# Side chains at the interface of a minibinder and a CheX-like protein

A glutamate projects from a helix of the target, a negative charge beside a patch of leucine, isoleucine and phenylalanine. The target is a chemotaxis phosphatase CheX-like domain-containing protein from Leptospira, and facing this site is a 74-residue minibinder. All structures and binding effects here are computed, not measured.

Target sequence: MSLNIDPLLDEKFILTISQIFPEFLEKNLGVHAVREAFGPSKNEGLCYENCTSVEFQGEAKGKLYLAMDGYTKLKLLPKIARSFHIDPTIRSHAASIMLEFANQICAELISEMKLGRFQIDILPPENLNNKLVPIDLENLRQYILIYFLKDEDAKEYLGRIYLILLMQKY

Starting binder: DDRRVLSLDTIKSRVRSLIREFKIDKDNTVLLVQLLYAKYIFTDDDLREIHKVVVEENSEFNGVTAEEFIAMVR

Computed backbone of the complex, before any changes:
């Protein structure tokens, strides 16, 4: 099974994220995202005020985490809600809005990976807000991408989104 | 455990193919090479060879010297 794994699988995944994530934010939210940092990472755990994970499996297995602090969530939530045609003032919707946001980003990612002939499925997103999530560094490759966010029209700082990609080793 | 699965010529060919397949811009081209650098541990001479491919395939690198490219990747 592992003998047929594309040696550039991680690179293709990360390139796909790097293309679709800024485009998704610009097109759907009018938010400009600039990649501030990237790297392989060795963090043994993660804990963010807002954190949604989407697990994927198939020809690649792992999780993508979409994480941000409360300030960034506060600034983004109305924009995300409006893009979904949902009233952002109804607090009971905030959690489901953030789950659907992560789900749509991951669905776009997986759709593009399928065009590259990778058969990968996503599982329902999971809310991990304020939870300490341990990371098994022995069995996972970890990458982090950090995006600095601005509202293009208002020239307003919106904070940062942290994308954490865990790829299962075989 | 062989971390250098691909020859430099194969890596160069795959960089060319990925730039064309994804139509990647300058920033994502640097990202691609950074990912490969973390995986394959290129010498400066290897990076000079990769720079030739990058300049050939992506006009946004016009005027970017090999030394400037190496600094972006490190």
């Amino acid at each position: 099974m592992s003998l047929n794994i594309d040696p550039l699988l991680d690179e293709k995944f990360i390139l796909t994220i790097s293309q679709i994530f800024p485009e998704f934010l610009e097109k759907n939210l009018g938010v400009h995202a600039v990649r501030e940092a990237f790297g392989p990472s060795k963090n043994e755990g993660l804990c963010y005020e807002n954190c949604t994970s989407v697990e994927f499996q198939g020809e690649a297995k792992g999780k993508l985490y979409l994480a941000m602090d409360g300030y960034t969530k506060l600034k983004l939530l109305p924009k995300i809600a409006r893009s979904f045609h949902i009233d952002p003032t109804i607090r009971s919707h905030a959690a489901s809005i953030m789950l659907e946001f992560a789900n749509q980003i991951c669905a776009e990612l997986i759709s593009e990976m399928k065009l590259g002939r990778f058969q990968i499925d996503i599982l329902p997103p999971e809310n991990l807000n304020n939870k300490l999530v341990p990371i098994d560094l022995e069995n996972l490759r970890q990458y982090i991408l950090i995006y600095f966010l601005k509202d293009e029209d208002a020239k307003e700082y919106l904070g940062r989104i942290y994308l954490i990609l865990l790829m299962q080793k075989y | 455990d062989d971390r250098r699965v691909l020859s430099l010529d194969t890596i160069k060919s795959r960089v060319r193919s990925l730039i064309r397949e994804f139509k990647i811009d300058k920033d994502n081209t640097v990202l691609l090479v950074q990912l490969l650098y973390a995986k394959y541990i290129f010498t400066d001479d290897d990076l000079r060879e990769i720079h030739k491919v990058v300049v050939e395939e992506n006009s946004e690198f016009n005027g970017v010297t090999a030394e400037e490219f190496i600094a972006m990747v490190r």

That glutamate is the target's Glu11. From the binder's second helix, Leu32, Leu35 and Leu36 lie against it, and Lys39 forms a salt bridge with it. Binder Leu31 and Leu35 also meet target Ile14 and Phe38, while binder Asp27 and Asn28 hydrogen-bond to target Arg35. On the binder's first helix, Arg14, Leu18 and Phe22 touch target Leu8, Lys12 and Gln19, respectively.

Each design makes one mutation in the current lead, the best binder so far.

## Design 1: p.Leu35Ile

With p.Leu35Ile in place, the target is predicted to be engaged far better than by the starting binder. Isoleucine keeps leucine's contacts with target Glu11, Ile14 and Phe38 but gives up Tyr143. Elsewhere, binder Leu31 reaches target Leu15, and binder Arg4 approaches the like-charged target Arg141. Isoleucine branches at the beta carbon, nearer the backbone than leucine does, which may let the helix sit more snugly. The mutation is carried forward.

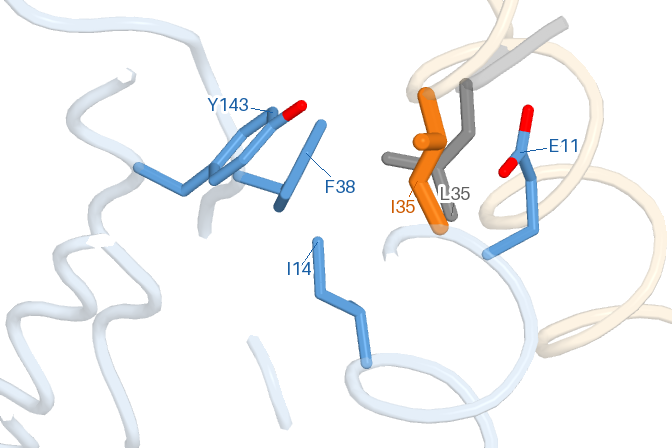
p.Leu35Ile, with the old side chain gray, the new one orange, and target Glu11, Ile14, Phe38 and Tyr143 blue. The close-ups each come from a single predicted structure, whose polar contacts are dashed; the text follows the consensus of the predictions, so the two can differ.

## Design 2: p.Lys39His

The modelled effect of p.Lys39His on binding is a large impairment. Lysine hydrogen-bonds to the backbone of target Pro7 and pairs with Glu11. Histidine instead lies against target Arg141 and Tyr143, hydrogen-bonding to the latter. These contacts, even with a new salt bridge from binder Glu21 to target Lys12, apparently cannot replace those of a long, positively charged side chain. Lys39 stays.

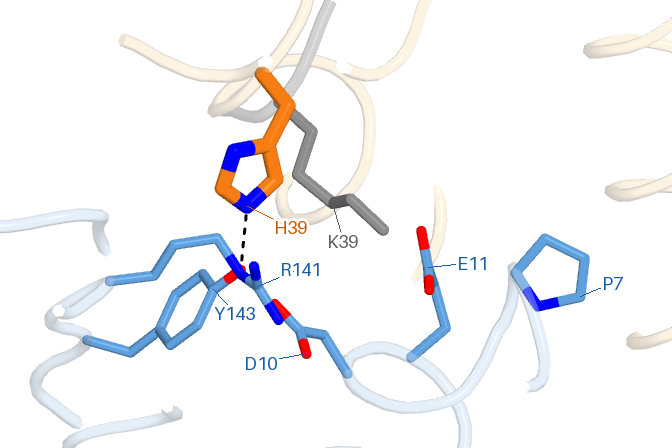
p.Lys39His beside target Pro7, Glu11, Arg141 and Tyr143.

## Design 3: p.Glu21Met

For p.Glu21Met, the predicted consequence for complex formation is a loss. Glu21, on the binder's first helix, only grazes target Lys12, whereas methionine rests against it. The closer contact costs a negative charge near a positive one, and that attraction may be worth more than the packing. The current lead keeps its glutamate.

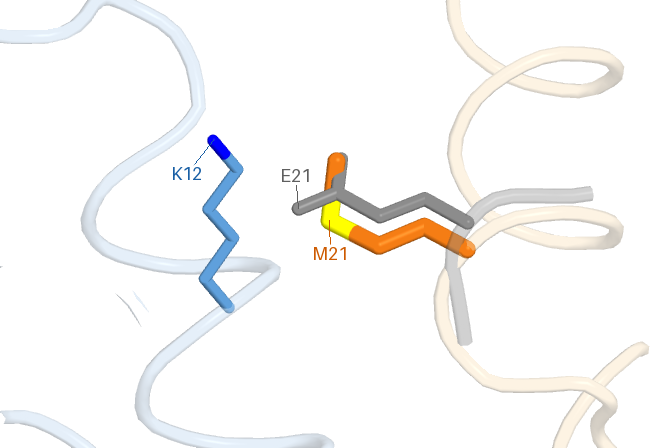
p.Glu21Met next to target Lys12.

## Design 4: p.Leu31Pro

Set against the current lead, p.Leu31Pro is predicted to underperform by a wide margin. Leucine spans target Ile14, Leu15, Arg35 and Phe38, but proline reaches only Phe38. Hydrogen bonds from binder Asp27 and Asn28 to target Arg35 and Ser18, respectively, also disappear. Proline lacks a backbone amide hydrogen, so it may disturb the second helix as well as shrink the contact. The mutation is dropped.

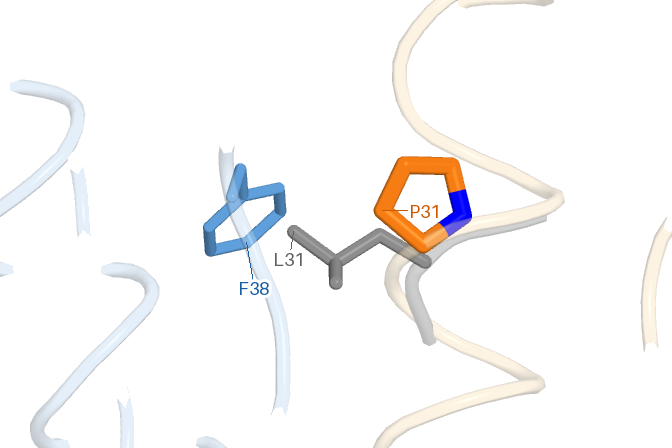
p.Leu31Pro near target Phe38, with the old binder overlaid on the new pose.

## Design 5: p.Ile24Leu

With p.Ile24Leu, the binder is expected to engage the target better than the current lead does. From the loop between the binder's first two helices, isoleucine scarcely reaches target Leu15, while leucine settles against it. Moving the branch outward probably puts more hydrophobic surface where the target can use it. This design, which also carries p.Leu35Ile, becomes the current lead.

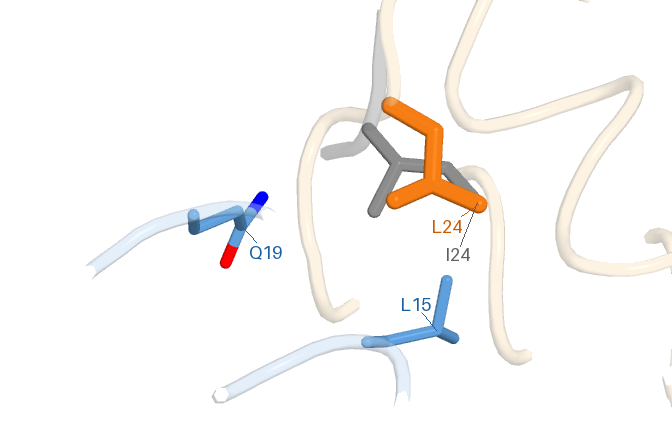
p.Ile24Leu with target Leu15 and Gln19.

## Design 6: p.Leu31Ile

For p.Leu31Ile, the prediction is severely impaired binding. Isoleucine holds on to target Arg35 and Phe38 but loses Ile14 and Leu15. Binder Lys39 also loses its packing against target Glu11, although binder Phe22 gains some against target Gln19. Leucine's shape seems necessary to bridge the target's helix and strand, something even its isomer does not manage. Leu31 stays.

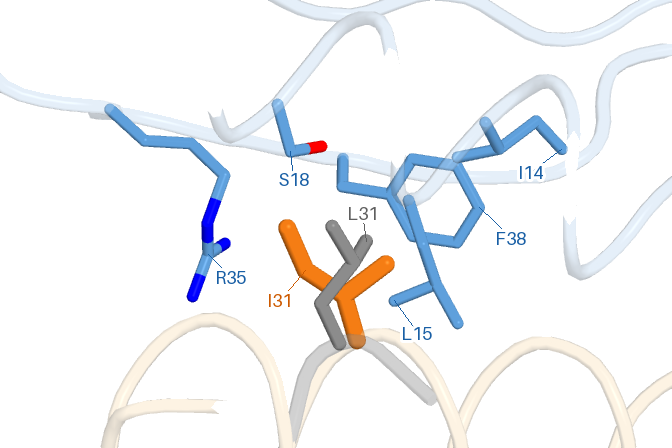
p.Leu31Ile among target Ile14, Leu15, Arg35 and Phe38.

## Design 7: p.Phe22Gln

The computed consequence of p.Phe22Gln is a loss in complex formation. Binder Phe22 lies against target Lys12 and Leu15 and makes a backbone hydrogen bond with Gln19. Glutamine only brushes these residues, and binder Lys39 loses its packing against target Glu11. A flexible, polar side chain probably covers this surface less well than a broad ring. The current lead is unchanged.

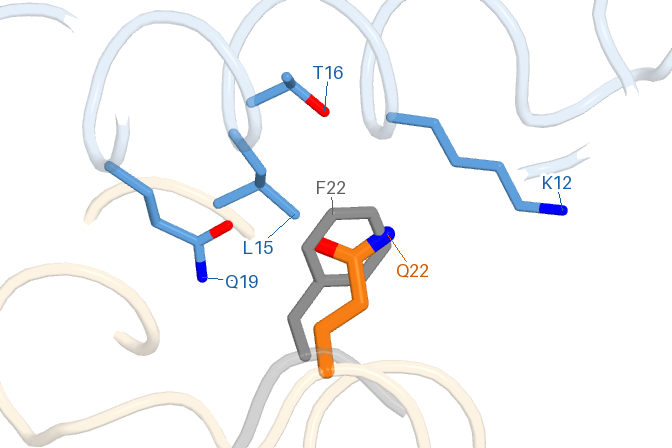
p.Phe22Gln facing target Lys12, Leu15, Thr16 and Gln19.

## Design 8: p.Leu31Ala

In predicted binding, p.Leu31Ala falls far behind the current lead. Alanine's methyl group touches only target Phe38, giving up Ile14, Leu15 and Arg35. Binder Leu32 also leaves target Leu15, and binder Leu18 leaves target Glu11, with a few new contacts forming elsewhere. Alanine suits helices, so lost packing is a likelier cause than a disturbed backbone. Leucine is retained.

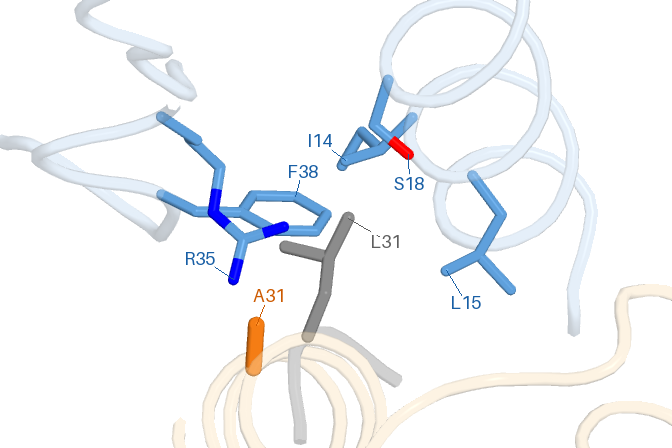
p.Leu31Ala with target Ile14, Leu15, Arg35 and Phe38.

## Design 9: p.Leu32Glu

With p.Leu32Glu in place, modelled engagement is far worse than for the current lead. This second-helix position still touches target Glu11 but no longer Leu15. The whole binder shifts, parting its Leu18 from target Lys12 and its Leu31 from target Leu15, and breaking the hydrogen bond to target Gln19. Replacing a hydrophobic group with a negative charge beside Glu11 plausibly drives the movement. The mutation is not kept.

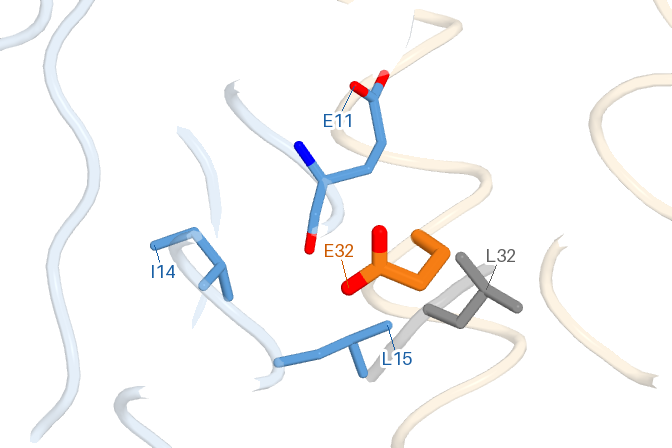
p.Leu32Glu beside target Glu11, Ile14 and Leu15.

## Design 10: p.Leu18Lys

The expected effect of p.Leu18Lys on binding is a major impairment. From the binder's first helix, leucine contacts target Leu8, Glu11 and Lys12. Lysine keeps only Lys12, bringing two positive charges together. Lost packing and repulsion probably both contribute, and the current lead keeps Leu18.

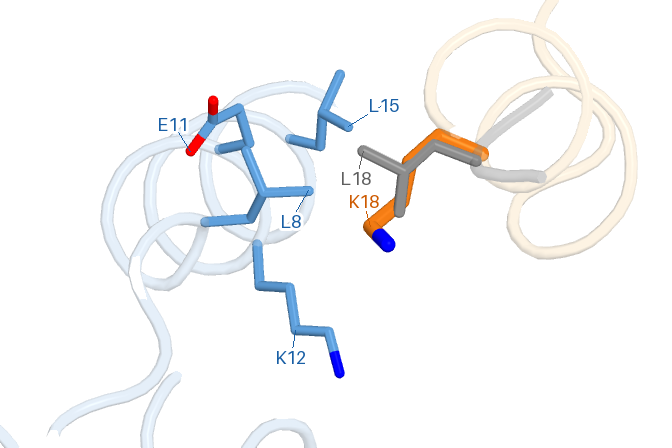
p.Leu18Lys near target Leu8, Glu11, Lys12 and Leu15.

## Design 11: p.Ile35Val

For complex formation, p.Ile35Val is predicted to make little difference. Valine preserves the contacts with target Glu11, Ile14 and Phe38 and adds Asp10. It is one carbon smaller than isoleucine but also beta-branched, which supports the idea that branching matters more here than bulk. With no clear gain, Ile35 stays in the current lead.

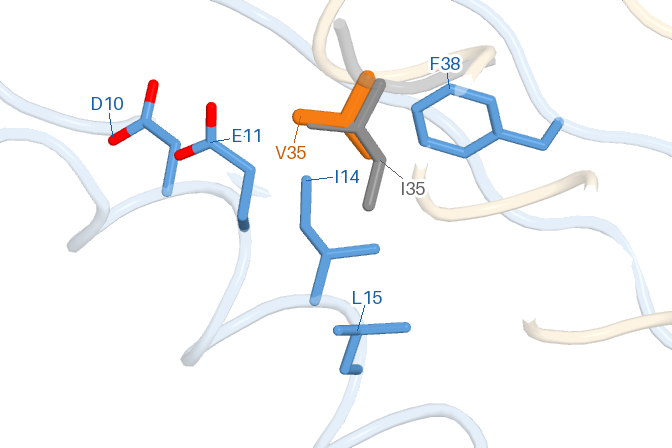
p.Ile35Val among target Asp10, Glu11, Ile14 and Phe38.

## Design 12: p.Phe22His

Compared with the current lead, p.Phe22His is computed to underperform badly. Histidine retains the backbone hydrogen bond with target Gln19 but loses the packing against Lys12 and Leu15. Together with the glutamine variant, this suggests that hydrophobic surface matters more than simply having a ring. The contacts do not explain why histidine fares worse than glutamine. Phe22 stays.

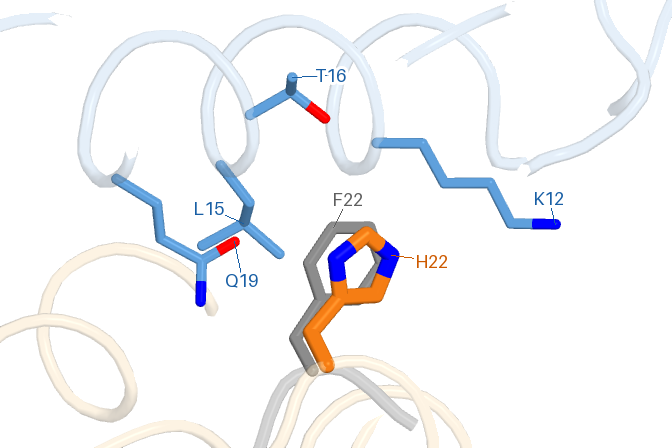
p.Phe22His with target Lys12, Leu15, Thr16 and Gln19.

## Design 13: p.Lys39Asp

With p.Lys39Asp, the target is predicted to be engaged less well than by the current lead. The hydrogen bond to target Pro7 and the salt bridge with Glu11 vanish, and aspartate sits near target Asp10 and Glu11, which probably repel it. Binder Glu21 and Ile35 gain contacts with target Lys12 and Leu15, respectively. Why charge reversal costs less than histidine is unclear from the contacts. Lysine is retained.

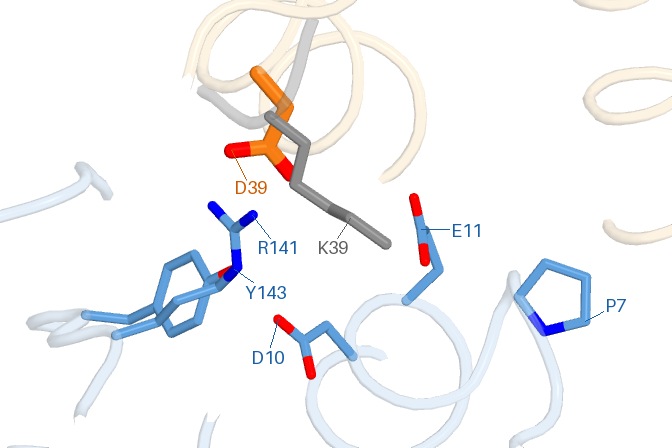
p.Lys39Asp beside target Pro7, Asp10 and Glu11.

## Design 14: p.Leu18Tyr

For p.Leu18Tyr, the computed result is a large impairment of binding. Tyrosine keeps leucine's contacts with target Leu8, Glu11 and Lys12, adds Leu15, and hydrogen-bonds to the Leu8 backbone. Binder Asp2 loses its salt bridge with target Lys169, but the local contacts offer no explanation. The ring may be too bulky to fit comfortably. The mutation is dropped.

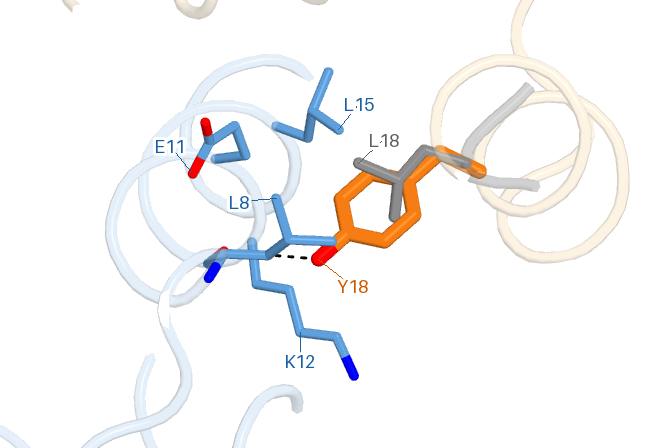
p.Leu18Tyr among target Leu8, Glu11, Lys12 and Leu15.

## Design 15: p.Leu18Phe

The modelled consequence of p.Leu18Phe is a heavy loss in complex formation. Phenylalanine also adds target Leu15 to the contacts with Leu8, Glu11 and Lys12, this time with no loss elsewhere. It lacks tyrosine's hydroxyl, so the size or shape of the ring is the likelier shared problem. Touching more residues need not mean fitting better. Leu18 stays.

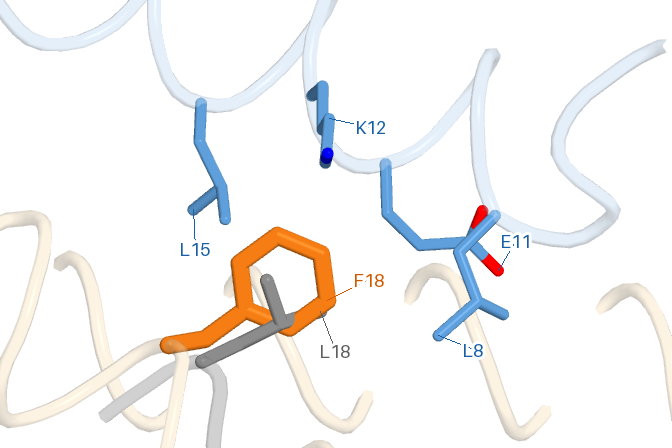
p.Leu18Phe facing target Leu8, Glu11, Lys12 and Leu15.

## Design 16: p.Ile35Lys

Against the current lead, p.Ile35Lys ranks far lower in predicted binding. This binder cannot be placed reliably on the target, so there are no new contacts to interpret. Isoleucine sits against target Glu11, Ile14 and Phe38, and burying a charge beside the latter two is probably costly despite the nearby glutamate. Isoleucine is retained.

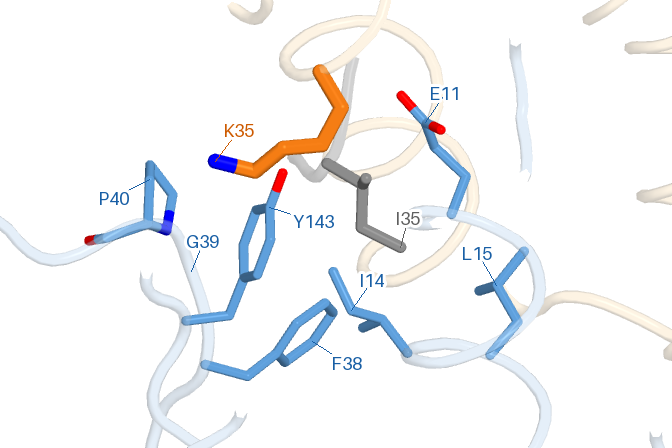
p.Ile35Lys with target Glu11, Ile14, Phe38 and Tyr143.

## Design 17: p.Leu24Trp

With p.Leu24Trp in place, engagement is expected to be far worse than for the current lead. Leucine rests on target Leu15, whereas tryptophan finds no consistent partner. Binder Phe22 loses its backbone hydrogen bond with target Gln19, though binder Glu21 and Ile35 gain contacts with target Lys12 and Leu15, respectively. The large indole may not fit where leucine does, unsettling the loop. The mutation is not kept.

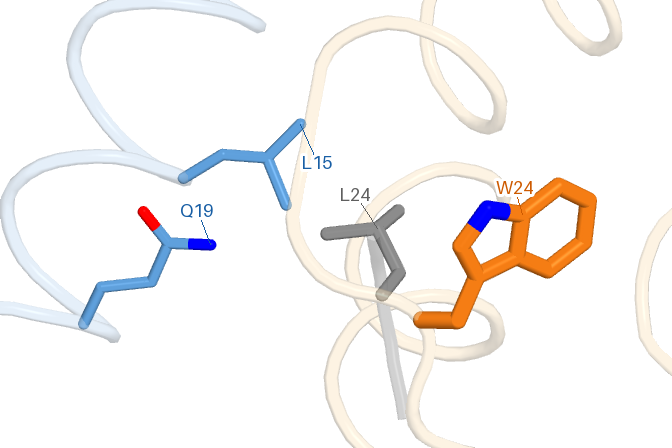
p.Leu24Trp near target Leu15 and Gln19.

## What this target wants from a binder

The best design overall is p.Ile24Leu + p.Leu35Ile, which has a confidently modelled interface and is predicted to bind far better than the starting binder.

Final binder: DDRRVLSLDTIKSRVRSLIREFKLDKDNTVLLVQILYAKYIFTDDDLREIHKVVVEENSEFNGVTAEEFIAMVR

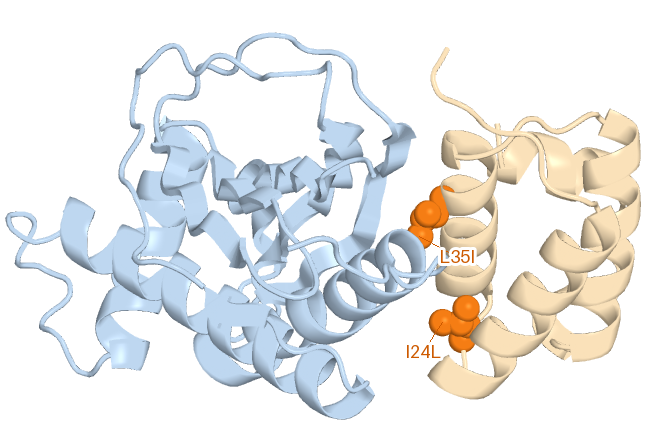
The whole final complex, with the target pale blue, the binder pale orange and the side chains of p.Ile24Leu + p.Leu35Ile as orange spheres.

The predictions favor hydrophobic side chains of particular shapes over target Ile14, Leu15 and Phe38. On the binder's second helix, that means leucine at position 31 to span the patch, leucine at 32, and a beta-branched isoleucine or valine at 35. On its first helix and the adjoining loop, they favor leucine at 18, phenylalanine at 22 and leucine at 24, together covering target Leu8, Lys12 and Leu15.

Around this core, they favor complementary charges: binder Lys39 paired with target Glu11, and binder Glu21 near target Lys12.

They disfavor the charges tried at binder positions 18, 32 and 35, aromatic bulk at 18 and 24, polar replacements at 22, and histidine or aspartate at 39. Position 31 tolerates none of proline, alanine or isoleucine. Even the choice between isomers depends on the position, with predicted binding favoring leucine at 24 and 31 but isoleucine at 35.